Biochemist: Which surface of this CAP domain-containing protein from Ilumatobacter does the nanobody cover? Here are the sequences, numbered sequentially along each chain.

Target: MVLSLVNAERAARGIAPVSLQGQLTQAAQAHAADQFNRDCLTQLSHTGTDGSNPGVRIARTGFSIRAWAENIACGQRSPAQVMTAWMNSSGHRRNILNASLTHIGISVSPDSDGRLYWVQVFATPR

Starting nanobody: QVQLQESGGGLVQPGGSLRLSCAASGTIVGDSLMGWYRQAPGKERELVASIDSGGFTKYAESVEGRFTISRDNVKNTLYLQMNSLKPEDTAMYYCRDFFGLSWGQGTQVTVSS

Structure prediction before any mutation:
């Protein structure tokens, strides 16, 4: 669902689609789970609890990186809601519409209270 | 309208097993994020397990290794296989469709000494 919405936004602007990639999905899954103890509004962070940035987390999967970007969110209840939120934010929108990024990994993870943590990780291989 | 109907609860001895079922209508189980919650008397509802549309599963630490979430997309049904049941697993168990924001009515699991 998120993949098709990302590629719809890119197609509307003549940008090539991104391809789903397993290693990037692994990085997205790990970071989503790492955010569960952080407040949605004030503490959600691209920095992992171990100090890692998205590039480090992607590299740990064995994916050879030339470029990367990451969007995160928490609290949205559906793929449509999170895509609307990201497209209404200039920084997040820039990542989604970046023609230089070719692959994506996506995770949605519920915490114990049912709050949804969303991560999309973009990268271009070397 | 999403409708979720749990079944399969009952009375079981410690160490026993049960399989819970959640029949769904108004949603496609395989296209959603689905989960099982439980609520013991006097406790808050807690997430037990979840499965996403890609088949990736997550479990609460207290049940990992003992419980398995699965689904049958032909029957549009979510399952929870519960093995090695303990008295502390006694609770009302609820099915949830996270994207559809729906709950079932619950099925009681009682693990008696």
């Amino acid at each position: 669902m998120v993949l098709s919405l990302v590629n719809a936004e890119r197609a509307a602007r003549g940008i090539a689609p991104v391809s789903l990639q397993g290693q990037l999905t692994q990085a997205a899954q790990a970071h989503a789970a790492d955010q569960f103890n952080r407040d949605c509004l004030t503490q959600l962070s691209h920095t992992g609890t171990d100090g890692s940035n998205p590039g480090v987390r992607i590299a740990r999967t064995g994916f050879s990186i030339r470029a990367w970007a990451e969007n995160i969110a928490c609290g949205q209840r559906s793929p449509a809601q999170v895509m609307t939120a990201w497209m209404n934010s200039s920084g997040h929108r820039r990542n989604i519409l970046n023609a230089s990024l070719t692959h994506i990994g996506i995770s949605v993870s519920p915490d114990s209270d049912g709050r949804l943590y969303w991560v999309q990780v973009f990268a271009t291989p070397r | 309208q999403v409708q979720l109907q749990e079944s399969g609860g009952g009375l079981v001895q410690p160490g026993g097993s049960l399989r819970l079922s959640c029949a769904a209508s108004g949603t496609i189980v395989g296209d959603s994020l689905m989960g099982w919650y439980r609520q013991a008397p006097g406790k808050e509802r807690e997430l037990v397990a979840s499965i996403d549309s890609g088949g990736f599963t997550k479990y609460a630490e207290s049940v990992e290794g003992r419980f398995t979430i699965s689904r049958d997309n032909v029957k549009n049904t979510l399952y929870l296989q519960m093995n090695s049941l303990k008295p502390e697993d006694t609770a009302m168990y609820y099915c949830r469709d996270f994207f559809g924001l729906s709950w079932g009515q619950g099925t009681q699991v009682t693990v008696s000494s």

Structural biologist: It covers a largely hydrophobic patch on the target's strands, around Val108, Pro110, Leu116 and Trp118, bordered by helical Gln29, Phe36 and Pro79 and by Arg77 in a loop. All structures and binding outcomes here are computer predictions, not measurements.

Biochemist: Taking the starting nanobody as the working design, what do Arg96→Phe, Phe98→Leu and Phe99→Tyr do in CDR3?

Structural biologist: This mutant is expected to be a much weaker binder. Arg96 has no steady partner, but the original Phe98 lies against target Pro110, Gly114 and Leu116, and Phe99 against Pro79, Leu116 and Trp118. The mutant cannot be placed reliably, so disruption of that hydrophobic fit is only an inference.

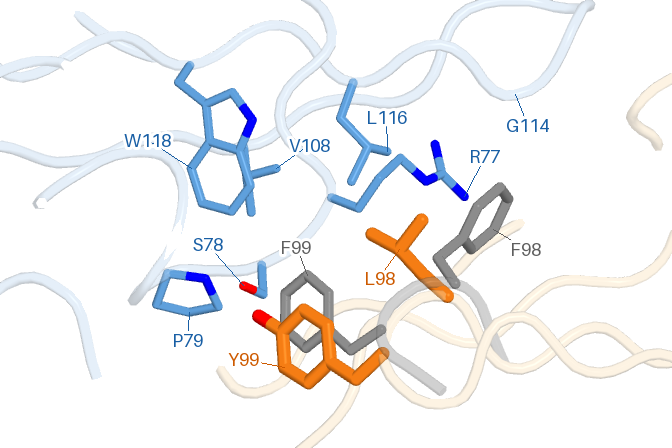
Phe98→Leu and Phe99→Tyr on the earlier pose near target Leu116 and Trp118, with old side chains gray, new ones orange and target residues blue. Here and below, any dashes link polar atoms that lie close in one sampled model; the text follows the consensus of the predictions, so the two can differ.

Biochemist: What about Leu33→Ile, Phe56→Leu, Phe99→Leu and Leu101→Gln?

Structural biologist: Again we expect a much weaker binder, with no dependable pose. In the working design, CDR1's Leu33 touches target Val108, Pro110 and Leu116, CDR2's Phe56 meets Gln29, and Leu101 meets Arg77. Even similar hydrophobic side chains may not fill the same space.

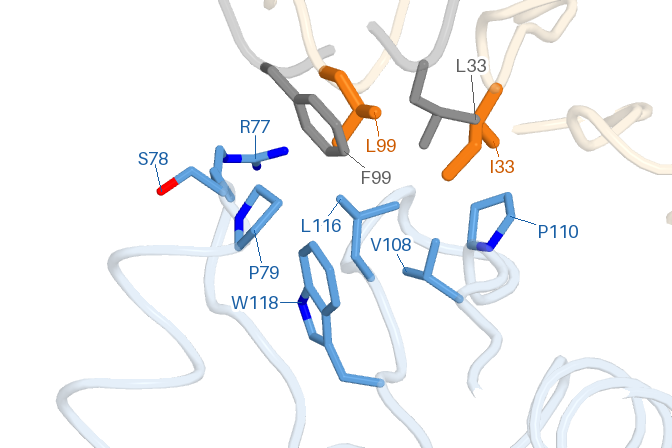
Phe99→Leu and Leu33→Ile beside target Val108, Pro110, Leu116 and Trp118.

Biochemist: And Leu33→Ile with Phe98→His and Phe99→Trp?

Structural biologist: The prediction is a weaker binder, its placement uncertain. All the replaced residues touch target Leu116. Histidine is more polar and tryptophan bulkier than phenylalanine, so keeping rings there may not suffice.

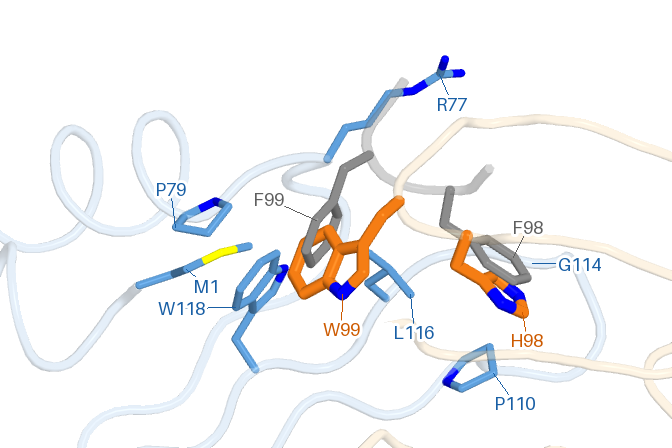
Phe99→Trp and Phe98→His near target Pro79, Pro110, Leu116 and Trp118.

Biochemist: How do Leu33→Gln, Phe56→Met and Lys58→Thr fare?

Structural biologist: They are expected to make a far weaker binder. No clear pose emerges, but glutamine would bring a polar amide to the hydrophobic patch, and short threonine might not reach target Phe36 as CDR2's Lys58 does.

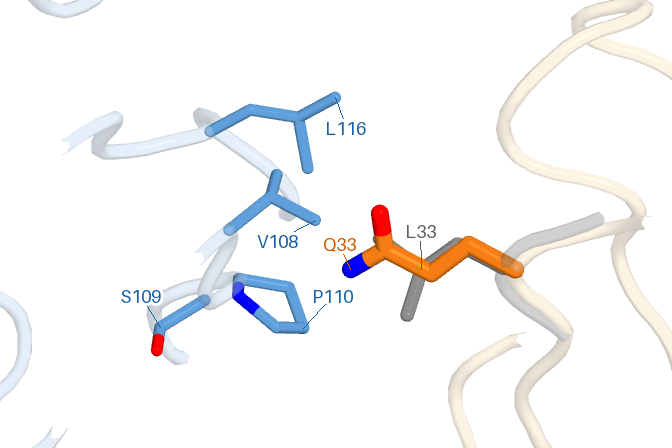
Leu33→Gln on the earlier pose, beside target Val108, Pro110 and Leu116.

Biochemist: What happens with Ile28→Thr, Ser53→Gly and Leu101→Glu?

Structural biologist: A stronger binder is expected, and this becomes the working design. Glu101 keeps leucine's contact with target Arg77 and adds a salt bridge. Binder positions 28 and 53 have no steady contact before or after, so the charge pair is the likeliest explanation, though it is not isolated.

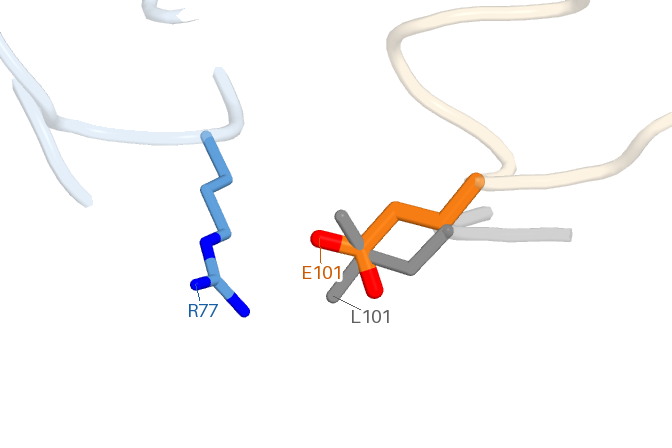
Leu101→Glu beside target Arg77.

Biochemist: From there, what of Phe56→Asp, Tyr59→Gly, Phe98→Leu and Phe99→Tyr?

Structural biologist: That mutant is expected to be a weaker binder. Phe56 rests on target Gln29 and Ala33, whereas Asp56 only grazes the helix. Gly59 and Lys58 lose touch with target Phe36, and Tyr99 lacks phenylalanine's contact with Val108. Leu98 keeps its predecessor's partners, and it, Tyr37 and Arg96 gain hydrogen bonds to the target, which apparently cannot offset the lost packing.

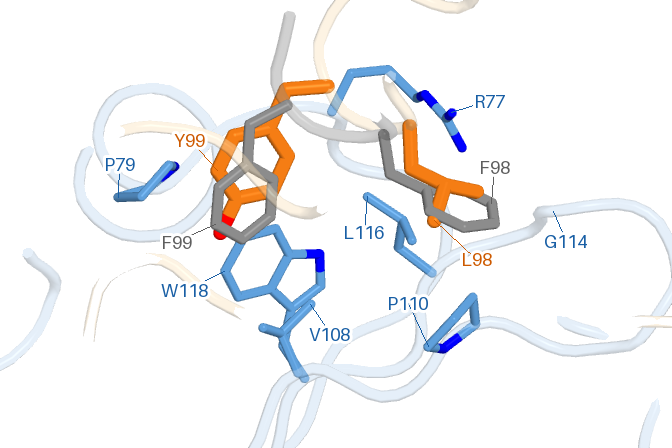
Phe99→Tyr and Phe98→Leu near target Arg77, Val108, Leu116 and Trp118.

Biochemist: And Val29→Ile, Gly30→Ala, Asp52→Phe and Lys58→Asn?

Structural biologist: Together they give what is expected to be a much stronger binder, our new working design. In CDR2, Asp52 only skims the target, while Phe52 settles against Ser107 and Val108. Asn58 gives up target Ala33 but keeps Phe36 and hydrogen-bonds to Ser109, and Phe56 gains target Thr25. The CDR1 substitutions make no steady contact, so a closer CDR2 fit probably accounts for the gain.

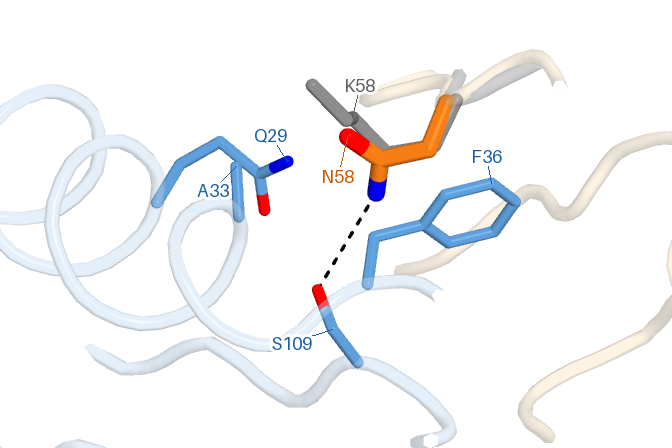
Lys58→Asn among target Gln29, Ala33, Phe36 and Ser109.

Biochemist: What about Asn58→Tyr, Phe98→Leu and Glu101→Gln?

Structural biologist: Expect a far weaker binder, with no trustworthy pose. Neutral glutamine cannot form the salt bridge to target Arg77, tyrosine may not reproduce the hydrogen bond to Ser109, and leucine offers Pro110 and Leu116 less surface. Any of these could matter.

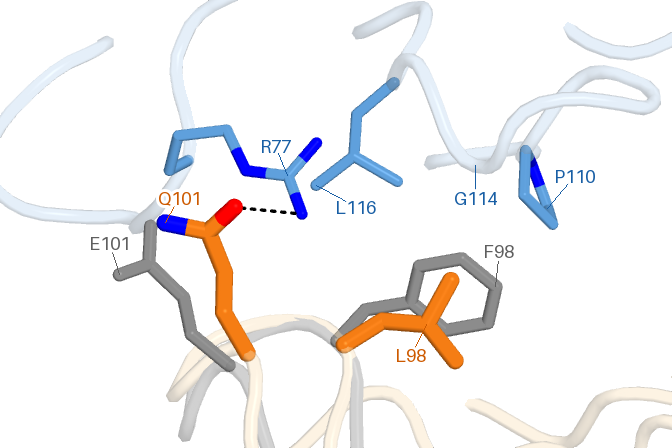
Phe98→Leu and Glu101→Gln near target Arg77, Pro110 and Leu116.

Biochemist: Suppose we take Ser50→Arg, Phe98→Trp and Phe99→His?

Structural biologist: This one is also predicted to be a much weaker binder, and its position is unresolved. CDR2's small Ser50 sits against target Pro110, where arginine may not fit, and the new rings change size and polarity over the hydrophobic patch.

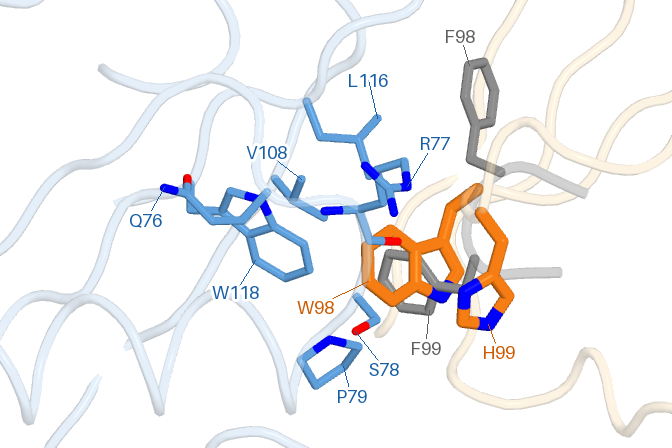
Phe99→His and Phe98→Trp on the earlier pose, near target Pro79, Leu116 and Trp118.

Biochemist: How about Phe52→Asn, Asn58→Arg and Gly100→Ser?

Structural biologist: The mutant is expected to be a stronger binder and takes over as the working design. Asn52 trades the ring's packing for hydrogen bonds to target Gln29, Ser107 and the Val108 backbone. Arg58 stays against target Phe36 and bonds to the Pro110 backbone instead of Ser109, while Ser100 has no steady partner. The new bonds seem to outweigh the packing lost by binder Leu47 on Phe36, Phe99 on Leu116 and Glu101 on Arg77.

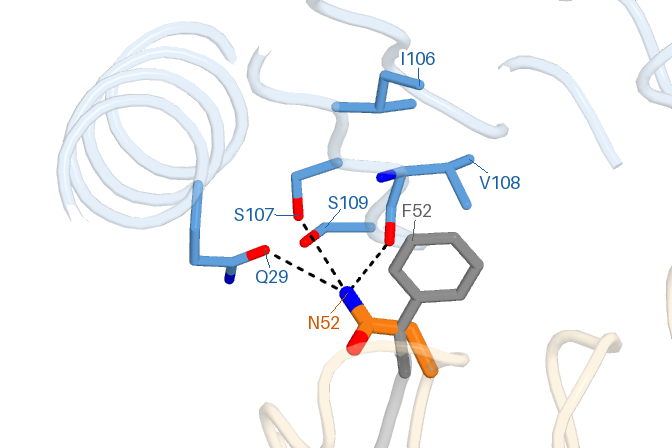
Phe52→Asn beside target Gln29, Ser107 and Val108.

Biochemist: What do Leu33→Tyr, Asn52→Asp, Phe56→Leu and Phe98→Met give?

Structural biologist: A far weaker binder is the expectation, without a credible pose. Aspartate cannot donate hydrogen bonds as asparagine does, tyrosine may crowd target Pro110, and leucine may not span Thr25, Gln26 and Gln29 as Phe56 does.

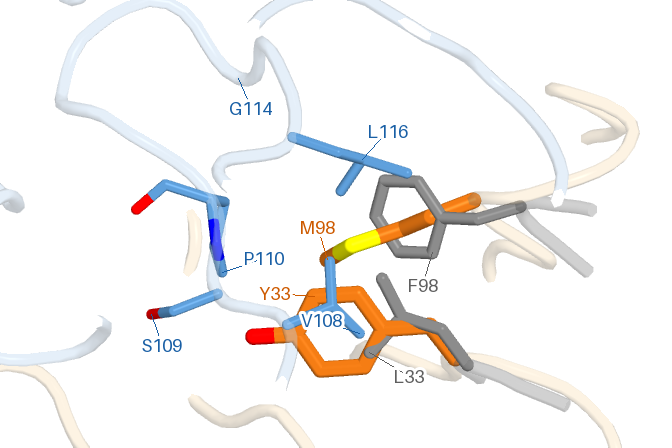
Leu33→Tyr and Phe98→Met near target Val108, Pro110 and Leu116.

Biochemist: And Ser50→Thr, Asn52→Gly, Phe56→Ile and Phe99→Leu?

Structural biologist: These are expected to yield a weaker binder, in a shifted pose. Thr50 still meets target Pro110, but Gly52 loses asparagine's hydrogen bonds. Ile56 touches target Gln29 and Ala33, abandoning Thr25 and Gln26, and Leu99 keeps Trp118 but not Pro79 or Val108. Binder Leu33 and Leu47 find new partners, evidently without making up the loss.

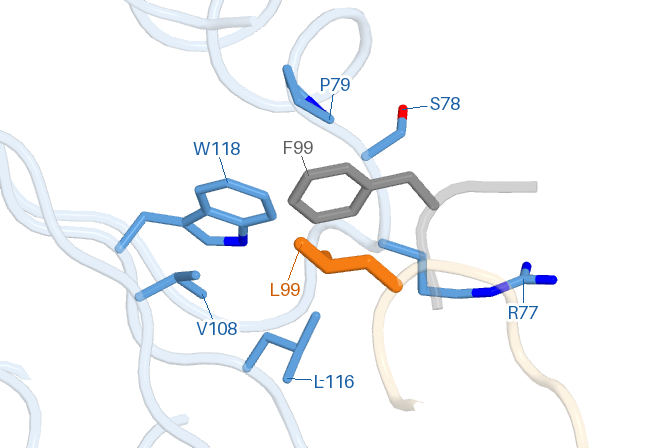
Phe99→Leu near target Pro79, Val108 and Trp118.

Biochemist: What of Leu33→Lys, Phe56→Leu and Phe98→Trp?

Structural biologist: The model points to a much weaker binder and cannot settle on a pose. Lysine would put a charge among target Val108, Pro110 and Leu116, plausibly a costly change, though the resized residues at 56 and 98 may contribute.

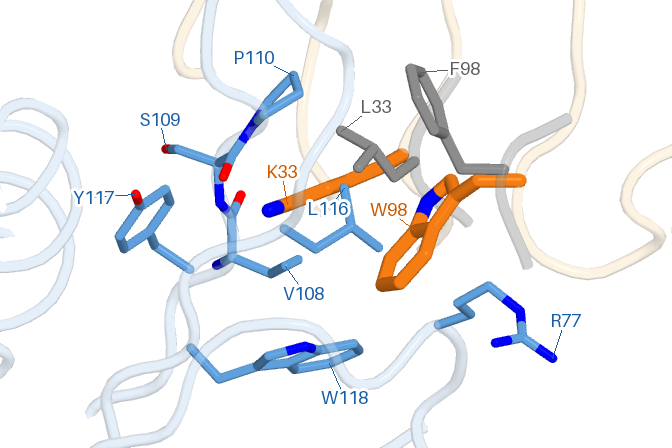
Leu33→Lys and Phe98→Trp on the earlier pose, near target Val108, Pro110 and Leu116.

Biochemist: How does Ser50→Leu with Phe98→Met and Glu101→Tyr do?

Structural biologist: It is expected to be a far weaker binder, and it sits differently altogether. Leu50 and Met98 leave target Pro110 and merely brush Ala33. Tyr101, without the Arg77 salt bridge, lies by target Gln26, Ala27, Ala30, Arg60 and Thr61 and bonds to the Arg57 backbone. Many contacts from one residue need not mean a better interface.

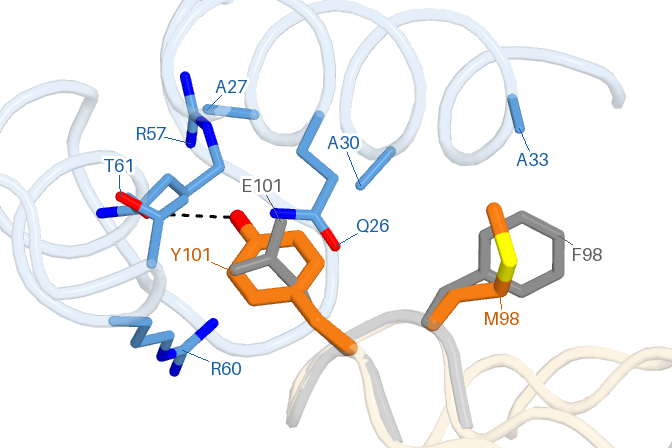
Glu101→Tyr and Phe98→Met near target Gln26, Ala30, Ala33 and Arg57, with the old binder laid onto the new pose.

Biochemist: And Asn52→Leu, Arg58→Lys and Phe99→Asn?

Structural biologist: Here too a much weaker binder is predicted, with no reliable placement. The substitutions invert the chemistry: leucine where target Gln29 and Ser107 offer hydrogen bonds, and asparagine against nonpolar Pro79, Val108 and Trp118.

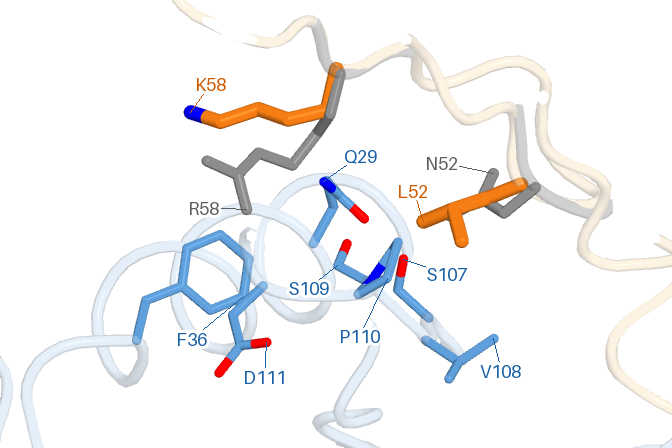
Asn52→Leu and Arg58→Lys on the earlier pose, near target Gln29, Phe36, Ser107 and Pro110.

Biochemist: What about Asp31→Met, Arg58→Phe and Phe99→Glu?

Structural biologist: We expect a far weaker binder, again of uncertain pose. CDR1's Asp31 only grazes target Met1. More likely causes are that Phe58's ring cannot hydrogen-bond to the target's Pro110 backbone and that Glu99 brings charge to the hydrophobic patch.

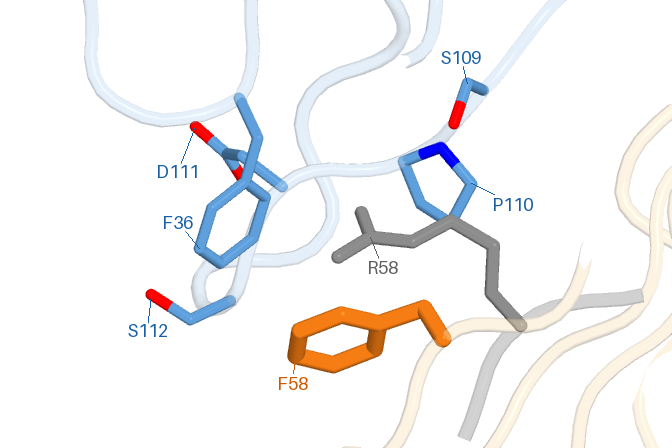
Arg58→Phe beside target Phe36 and Pro110.

Biochemist: And Asp31→Asn, Ser50→Ala, Phe56→Leu and Arg58→Lys?

Structural biologist: Mild as they look, a much weaker binder is expected. Asn31 makes no steady contact, and Ala50 keeps target Pro110. Leu56 loses target Thr25 and Gln26, while Lys58 bonds to the backbone of Ala33 instead of Pro110. Binder Asn52 also loses Gln29 and Phe99 loses Val108, suggesting that these contacts depend on one another.

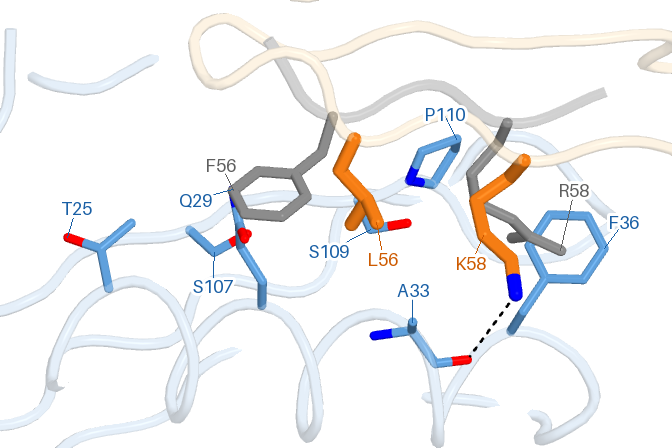
Arg58→Lys and Phe56→Leu near target Thr25, Gln29, Ala33, Phe36 and Pro110.

Biochemist: What happens with Leu33→Gly, Phe98→Thr and Glu101→Arg?

Structural biologist: The result is expected to be a far weaker binder. Gly33 loses leucine's contacts, Thr98 retains only target Leu116, and Arg101 puts positive charge beside target Arg77, probably turning attraction into repulsion. The pose shifts, and Asn52 exchanges its hydrogen bonds for others.

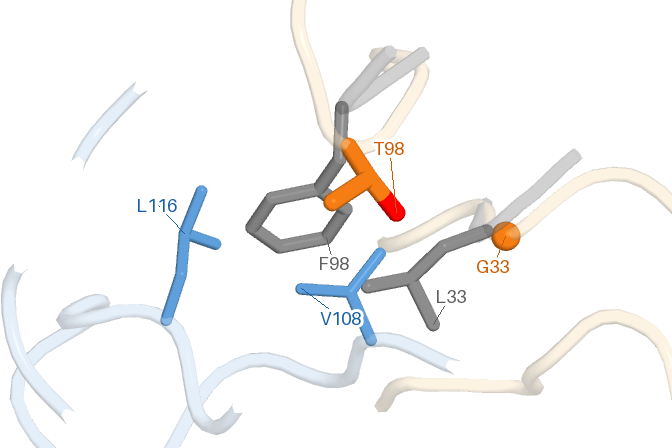
Phe98→Thr and Leu33→Gly near target Val108 and Leu116, with the old binder laid onto the new pose.

Biochemist: Which design comes out best overall?

Structural biologist: The working design, carrying Ile28→Thr, Val29→Ile, Gly30→Ala, Asp52→Asn, Ser53→Gly, Lys58→Arg, Gly100→Ser and Leu101→Glu. It is expected to be a much stronger binder than the starting nanobody, and its interface is predicted with confidence.

Final nanobody: QVQLQESGGGLVQPGGSLRLSCAASGTTIADSLMGWYRQAPGKERELVASINGGGFTRYAESVEGRFTISRDNVKNTLYLQMNSLKPEDTAMYYCRDFFSESWGQGTQVTVSS

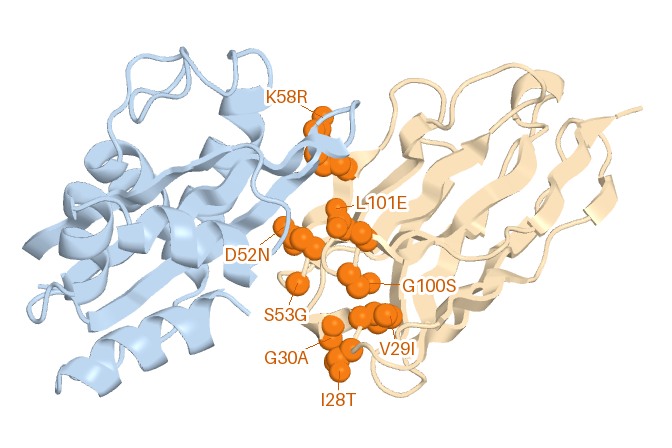
The whole final complex, with the target pale blue, the binder pale orange and side chains that differ from the start as orange spheres.

Biochemist: So what does this target want from a binder?

Structural biologist: The predictions favor a hydrophobic center with matched polar edges. Binder Leu33, Phe98 and Phe99 cover the patch from target Pro79 to Val108, Pro110, Leu116 and Trp118, with framework Leu47 and small Ser50 against Pro110, and Phe56 along the helix at Thr25, Gln26 and Gln29. At the edges, they favor Asn52 bonding to target Gln29, Ser107 and the Val108 backbone, Arg58 reaching Phe36 and the Pro110 backbone, and acidic Glu101 facing Arg77.

They disfavor charged, polar or resized side chains at binder positions 33, 56, 98 and 99, bulk at 50, and giving up the negative charge at 101. Because the substitutions always come in groups, each of these single-position preferences remains an inference.